# Editing a minibinder against a Mycoplasma amidohydrolase

The target is a nicotinamide-nucleotide amidohydrolase family protein from an unclassified Mycoplasma.

Target sequence: MALPTLGAVESLTGGLFASKVVNNANVSRYFRGSLVLYDKDLKAKIGVNVDKGVINSQAALDMAKQGQKWLGVDICVAFTGNAGPTNQENRPVGEVYVAINEKVWQLNLKGDRNQIRAQAVNFAFKKLSKIFNWPIS

Starting binder sequence: QKYKSKEYEIKVASRSEEEVNGKKVLKVIVQASLRVEYENGGPPRFFQQAILLKFPLDASEEEIQEKVQEVGNEALEDAEEDLNQ

Folding the sequences together gives this model.
Amino acid sequence: MALPTLGAVESLTGGLFASKVVNNANVSRYFRGSLVLYDKDLKAKIGVNVDKGVINSQAALDMAKQGQKWLGVDICVAFTGNAGPTNQENRPVGEVYVAINEKVWQLNLKGDRNQIRAQAVNFAFKKLSKIFNWPIS
Amino acid sequence: QKYKSKEYEIKVASRSEEEVNGKKVLKVIVQASLRVEYENGGPPRFFQQAILLKFPLDASEEEIQEKVQEVGNEALEDAEEDLNQ
Repeated sequence: MALPTLGAVESLTGGLFASKVVNNANVSRYFRGSLVLYDKDLKAKIGVNVDKGVINSQAALDMAKQGQKWLGVDICVAFTGNAGPTNQENRPVGEVYVAINEKVWQLNLKGDRNQIRAQAVNFAFKKLSKIFNWPIS
Repeated sequence: QKYKSKEYEIKVASRSEEEVNGKKVLKVIVQASLRVEYENGGPPRFFQQAILLKFPLDASEEEIQEKVQEVGNEALEDAEEDLNQ
């Protein structure tokens, strides 16, 4: 069976997911690209409902759905959350939502900004590793 | 580390109608969660996943509940795997 195509909509992760994915050989066979939509306005421009903020499950699901549509991919991963250093939208540092198509996980990650961003990326990488036979290390 | 308690929950978090490409569908958000408390008094762990389901507007309640349980149970299995990492 042919591999599904893959894309992402990144916010707090700033392109780290795409960077990690392209470390794999032959990635062009399935990876289409990533949108880095850091500002709230950019998420709204692709059709994400941002009325209740962007650090929540519904925003992450919208990002994945709209990214799937915009990128024309079978699988879209979305990342939104608070990497710190202070509360955002009354959400604590480390509250991160990772969506993959119709599924979304709420994570409560620890560490500094870069550690939180890396953990979010690694979580998504692990969830997809069986599909794409990525090494987990 | 021994568990003091493990609490599982599957629930329908929301139901709404949505129009996609001129076609109305029923959107159902399933929330699955696992809360773990340890005997040694360590910090509790909480795993939460939500799943978006779409049905035709005329889907039966039996069909909806069967799918809700199916995806909810899959999510709880996923949470168990995460707990054991």

All structures and binding changes here are computed predictions, not laboratory measurements.

## Trial 1: Gln49Lys and Leu52Trp

Should Gln49Lys and Leu52Trp be made, recognition of the target is predicted to deteriorate sharply. Both sit on the binder's third strand, where Gln49 rests against the target's Trp105 and Leu52 forms a backbone hydrogen bond with the target's Glu102. The variant has no reliable placement, so either the new charge or the bulky ring could be responsible. The starting design remains the current lead.

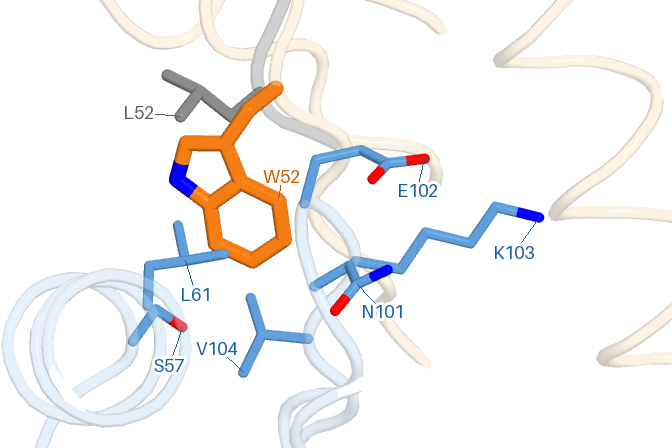
Leu52Trp overlaid on the earlier pose near target Leu61, Glu102 and Val104, with the old side chain gray, the new one orange and target residues blue. The close-ups each come from a single predicted structure, whose polar contacts are dashed; the text goes by what most predictions agree on, which may be fewer bonds.

## Trial 2: Gln48Gly and Asp82Asn

Let's talk about Gln48Gly with Asp82Asn. The pair badly hurts predicted binding. In the current lead, Gln48 pairs its backbone with the target's Gln106, while Asp82, on the binder's helix, forms a salt bridge with the target's Lys127. Glycine may loosen the strand, and asparagine lacks the bridge's negative charge. No dependable complex emerges, and both edits are dropped.

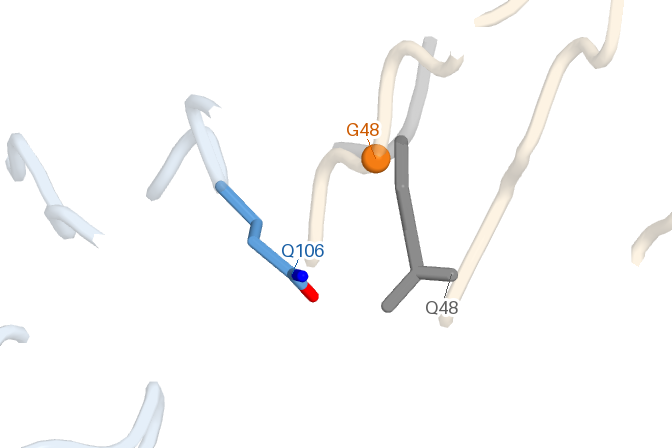
Gln48Gly beside target Gln106.

## Trial 3: Gln48Ser, Gln49Phe and Lys54Asp

In the event of Gln48Ser, Gln49Phe and Lys54Asp, affinity is expected to fall steeply. The binder's Lys54 lies near the target's Lys65, so reversing its charge looks attractive, as does offering an aromatic ring to the target's Trp105. Yet the variant's position on the target is uncertain, leaving no contacts to explain the loss. The current lead stands.

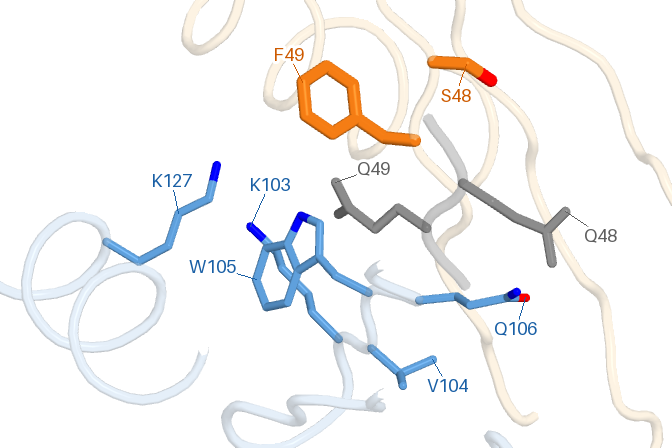
Gln49Phe and Gln48Ser near target Lys103, Trp105 and Gln106.

## Trial 4: Gln48Leu, Gln49Ile and Leu52Ala

For Gln48Leu, Gln49Ile and Leu52Ala, the predicted binding outlook is strongly negative. Two polar glutamines, which meet the target's Gln106 and Trp105, become hydrophobic, and the binder residue paired with the target's Glu102 shrinks. Although isoleucine generally suits strands, this combination finds no convincing fit. No single edit can be blamed, and none is kept.

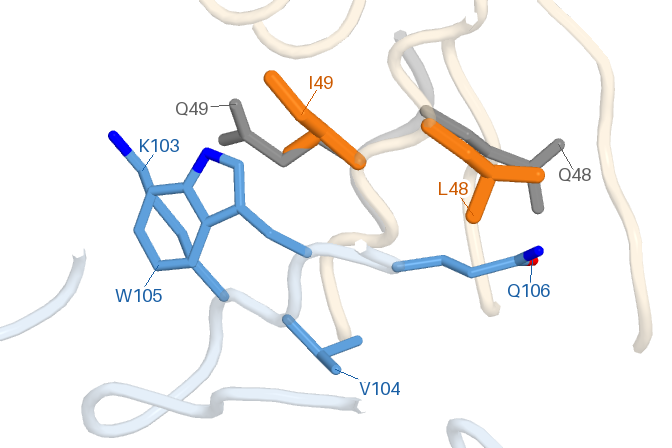
Gln48Leu and Gln49Ile alongside target residues Lys103 to Gln106.

## Trial 5: Gln48Lys and Leu52Ala

Should Gln48Lys and Leu52Ala be made, recognition is predicted to improve. Both positions keep their backbone hydrogen bonds, to the target's Gln106 and Glu102 respectively. The binder's Lys48 now also lies against Gln106, and its Gln85 gains a hydrogen bond to the target's Lys126.

Lysine's long carbon chain may supply useful packing, though the edits are not tested separately. Leu52Ala also appears in trial 4, a reminder that a losing combination can contain a tolerable edit. This variant becomes the current lead.

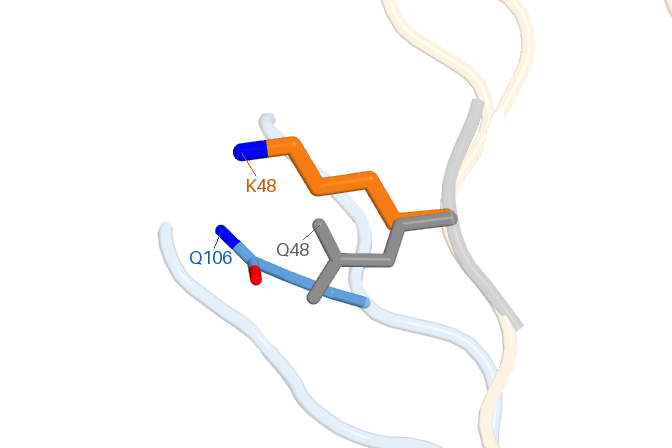
Gln48Lys next to target Gln106.

## Trial 6: Glu18Asp and Lys27Met

Consider Glu18Asp with Lys27Met. Together they greatly weaken modelled binding. Glu18, on the binder's first strand, forms a salt bridge with the target's Lys65, and Lys27, on its second, only grazes the target's Gln58. Aspartate keeps the charge but may be too short to reach, a guess that the variant's unreliable placement cannot confirm. Neither edit is retained.

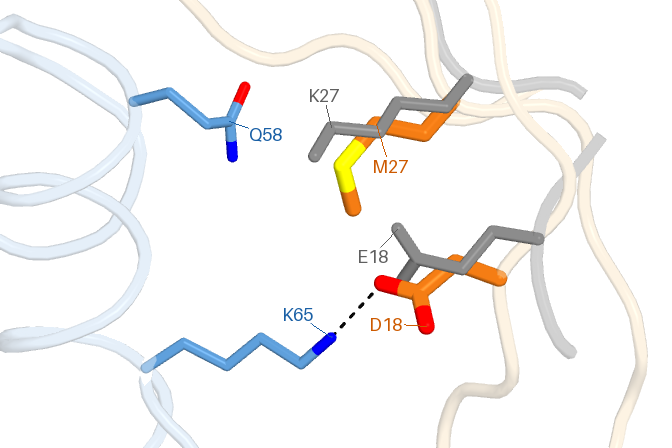
Glu18Asp and Lys27Met with target Gln58 and Lys65.

## Trial 7: Glu18Gln and Asp78Lys

With Glu18Gln and Asp78Lys, computed affinity drops sharply. The binder's helix uses Asp78 both to hydrogen-bond with the target's Trp105 and to form a salt bridge with the target's Lys127. Lysine here would face a like charge, while glutamine at binder position 18 gives up the bridge to the target's Lys65. Lost charge pairing plausibly explains why no clear complex emerges. The current lead is unchanged.

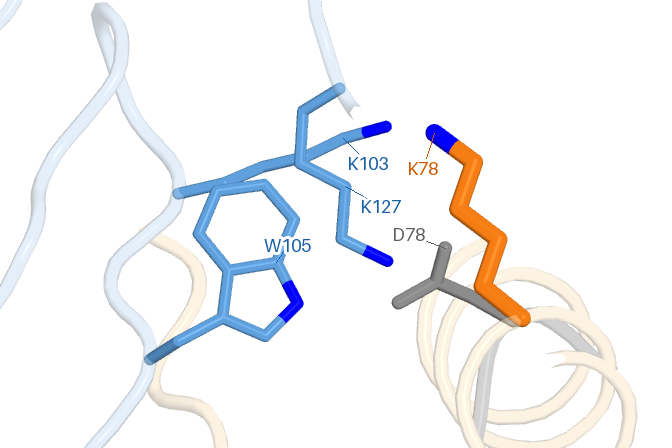
Asp78Lys superimposed on the earlier pose, with target Lys103, Trp105 and Lys127.

## Trial 8: Ile51Lys, Ala52Arg and Asp78Asn

The computed binding outlook for Ile51Lys, Ala52Arg and Asp78Asn is very poor. The binder's Ile51 leans on the target's Lys103, and its Asp78 pairs with the target's Lys127. Adding two positive charges and removing a negative one may cause repulsion near these lysines, although the variant cannot be placed well enough to tell. All three edits are discarded.

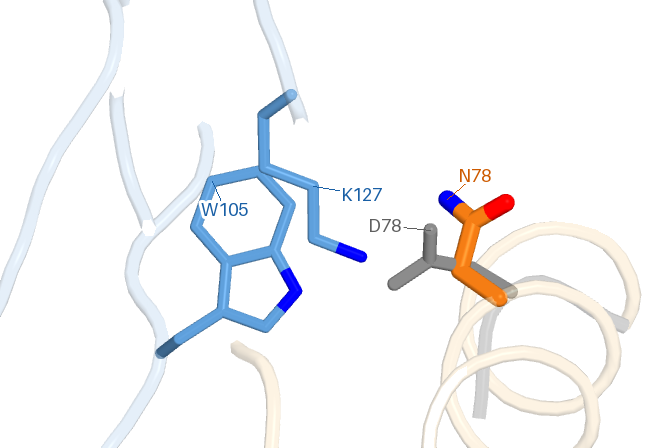
Asp78Asn overlaid on the earlier pose beside target Trp105 and Lys127.

## Trial 9: Gln49Glu and Asp78Glu

Should Gln49Glu and Asp78Glu be made, recognition is expected to deteriorate severely. Both original binder residues touch the target's Trp105. One edit adds charge with little change in shape, and the other adds length at the same charge. The variant has no trustworthy pose, which hints that this patch is sensitive even to conservative changes. The current lead stays.

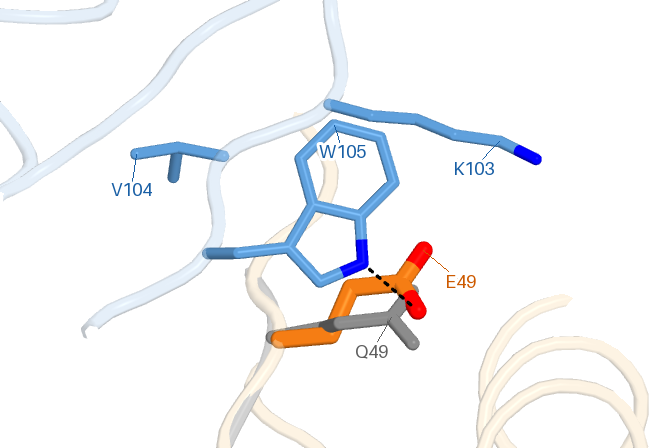
Gln49Glu near target Lys103, Val104 and Trp105.

## Trial 10: Lys48Gly and Asp78Glu

Let's turn to Lys48Gly with Asp78Glu. Predicted binding suffers greatly, although most of these positions' contacts survive. The binder's Glu78 still reaches the target's Trp105 and Lys127, and its Gly48 keeps the backbone bond to the target's Gln106, losing only the packing there. Glycine's flexibility or a less comfortable fit for glutamate could add to the cost, but the contacts alone hardly explain its size. Neither edit carries forward.

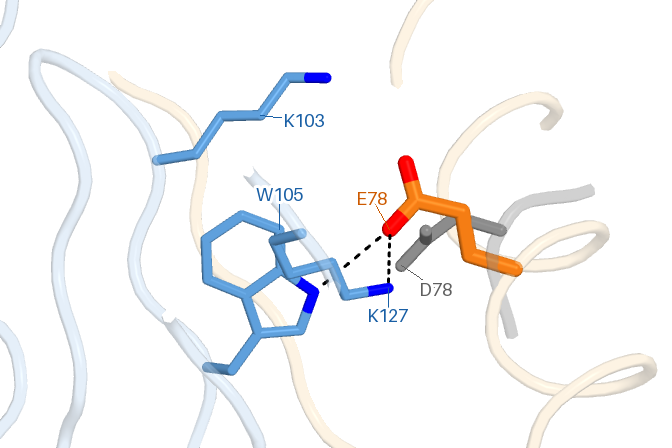
Asp78Glu with target Lys103, Trp105 and Lys127.

## Trial 11: Ala50His and Asp78Leu

In the event of Ala50His and Asp78Leu, affinity is predicted to decrease markedly. The binder's Ala50 pairs its backbone with the target's Val104, which histidine could also do in principle. Leucine, however, cannot reproduce aspartate's polar bonds to the target's Trp105 and Lys127. That makes it a reasonable suspect, but without a credible pose histidine cannot be cleared. Both edits are dropped.

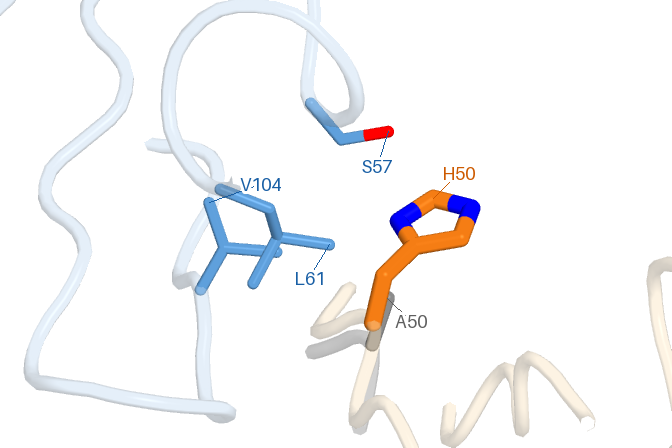
Ala50His laid onto the earlier pose near target Ser57, Leu61 and Val104.

## Trial 12: Asn40Asp and Lys54Arg

For Asn40Asp and Lys54Arg, the predicted binding outlook is positive. Binder position 40 sits in a loop, with no lasting target contact before or after. On the third strand, Lys54 only brushes the target's Lys65, whereas Arg54 settles against it despite their like charges.

Arginine spreads its charge over a broad, flat group, so packing may outweigh repulsion. However, the binder's Gln85 loses its bond to the target's Lys126, and an indirect contribution from the loop edit remains possible. Both edits join the current lead.

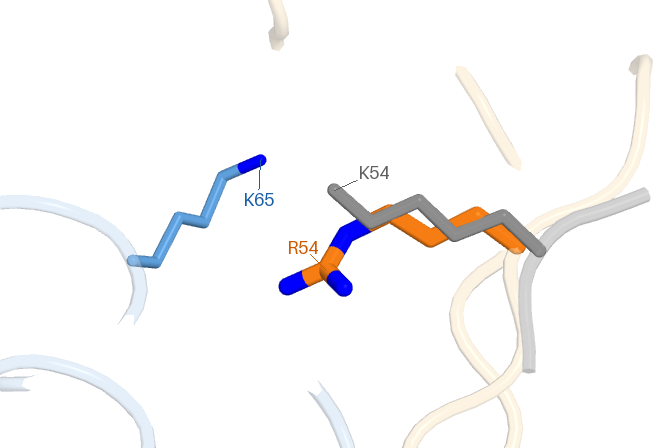
Lys54Arg beside target Lys65.

## Trial 13: Gly42Ser, Ala50Tyr and Ala52Met

Should Gly42Ser, Ala50Tyr and Ala52Met be made, modelled recognition improves. Binder loop position 42 makes no consistent target contact in either form. The two alanines offer only backbone bonds, to the target's Val104 and Glu102, and their replacements preserve these. In addition, the binder's Tyr50 lies against the target's Ser57 and Val104, while its Met52 reaches the target's Leu61, Lys65 and Glu102.

Alternate side chains on a strand point the same way, so the ring and the flexible methionine probably cover one surface together, extending from the target's strand to its helix. All three edits enter the current lead.

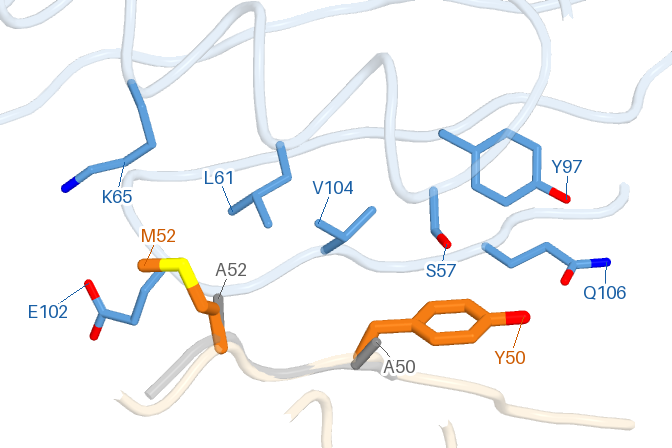
Ala50Tyr and Ala52Met among target Ser57, Leu61, Lys65, Glu102 and Val104.

## Trial 14: Tyr50Leu and Met52Ile

Let's talk about Tyr50Leu with Met52Ile. They do considerable harm to predicted binding. Both backbone bonds persist, but the binder's Leu50 touches the target's Val104 without reaching Ser57, and its Ile52 keeps packing only with the target's Leu61. Hydrophobicity alone seems insufficient, as these shorter, branched side chains cover less of the target. The current lead is retained.

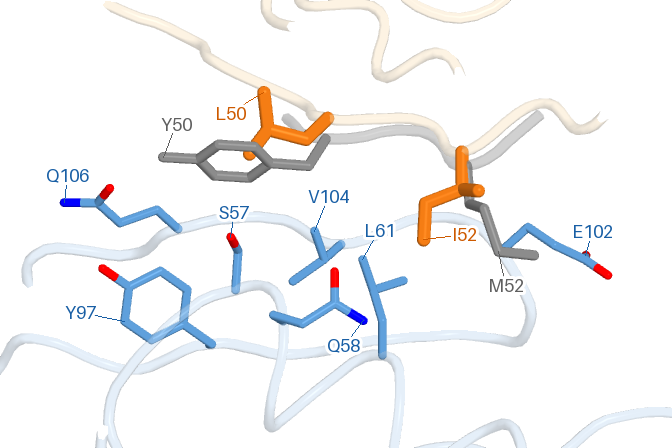
Tyr50Leu and Met52Ile with target Ser57, Leu61, Glu102 and Val104.

## Trial 15: Ile29Ala and Tyr50Phe

With Ile29Ala and Tyr50Phe, affinity is expected to decrease. Phenylalanine preserves tyrosine's contacts with the target's Ser57 and Val104. Shortening Ile29, on the binder's second strand, removes a glancing contact with the target's Leu61, and the binder's Met52 stops packing against the target's Glu102. The cost could come from the missing hydroxyl or from weaker support around the methionine. Neither edit is kept.

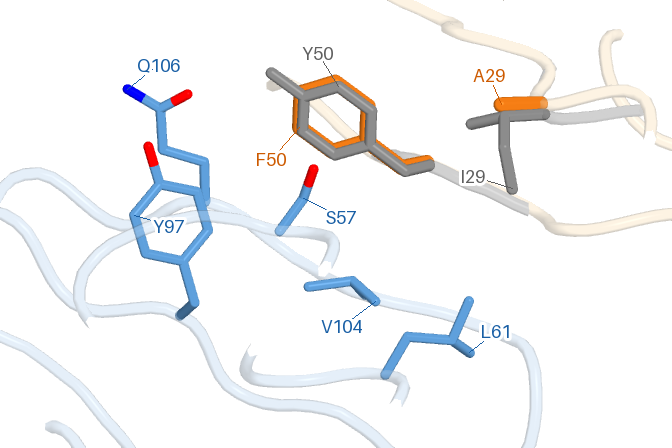
Tyr50Phe and Ile29Ala near target Ser57, Leu61 and Val104.

## Trial 16: Met52Ile and Asp82Glu

The modelled binding outlook for Met52Ile and Asp82Glu is strongly negative. Isoleucine lacks methionine's reach across the target's Leu61, Lys65 and Glu102, and glutamate may shift the salt bridge to the target's Lys127. The variant cannot be positioned with confidence, so both explanations are tentative. The current lead holds.

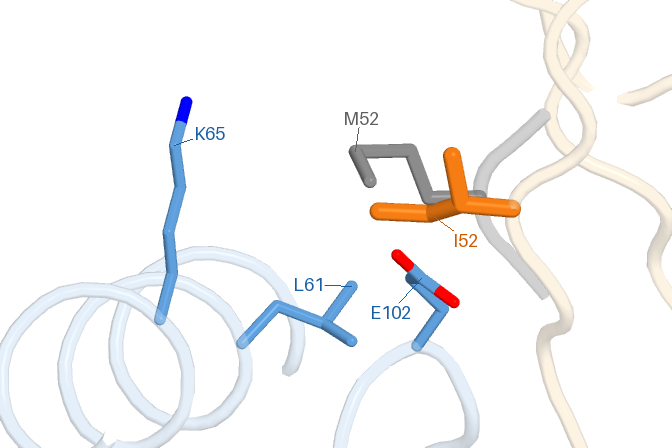
Met52Ile with target Leu61, Lys65 and Glu102.

## What this target wants from a binder

The best design comes from trial 13 and is predicted to bind far better than the start. It carries Asn40Asp, Gly42Ser, Gln48Lys, Ala50Tyr, Leu52Met (by way of alanine) and Lys54Arg.

Final binder sequence: QKYKSKEYEIKVASRSEEEVNGKKVLKVIVQASLRVEYEDGSPPRFFKQYIMLRFPLDASEEEIQEKVQEVGNEALEDAEEDLNQ

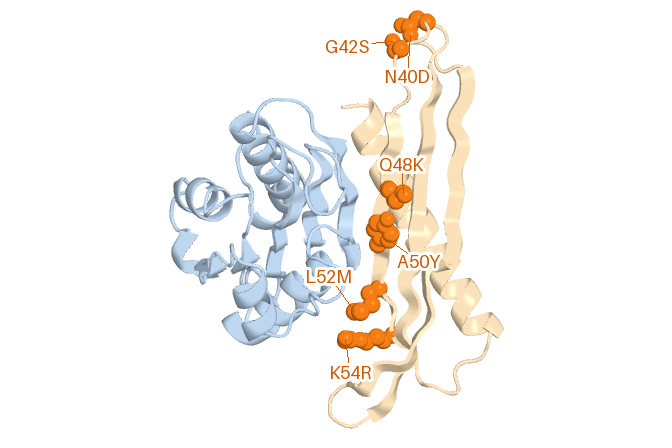
The whole final complex, with the target pale blue, the binder pale orange and side chains that differ from the start as orange spheres.

The predictions favor a binder strand whose positions 48, 50 and 52 pair through their backbones with the target's Gln106, Val104 and Glu102. On that strand they favor lysine at 48, a large ring such as tyrosine at 50, and long, flexible methionine at 52, the latter two reaching the target's helix. Between them, the binder's Gln49 and Ile51 rest on the target's Trp105 and Lys103, and no variant replacing either does well.

They also favor short acidic side chains on the binder's helix: Asp78 and Asp82 both pair with the target's Lys127, and the former also bonds to the target's Trp105. The binder's Glu18 and Arg54 seem worth keeping, though neither is among the final design's main contacts.

The predictions disfavor variants with glycine at binder position 48, shorter branched residues at 50 and 52, or any tested replacement for the two helix aspartates, even glutamate. Because every trial combines edits, these preferences are inferences from combinations and leave each residue's individual effect open.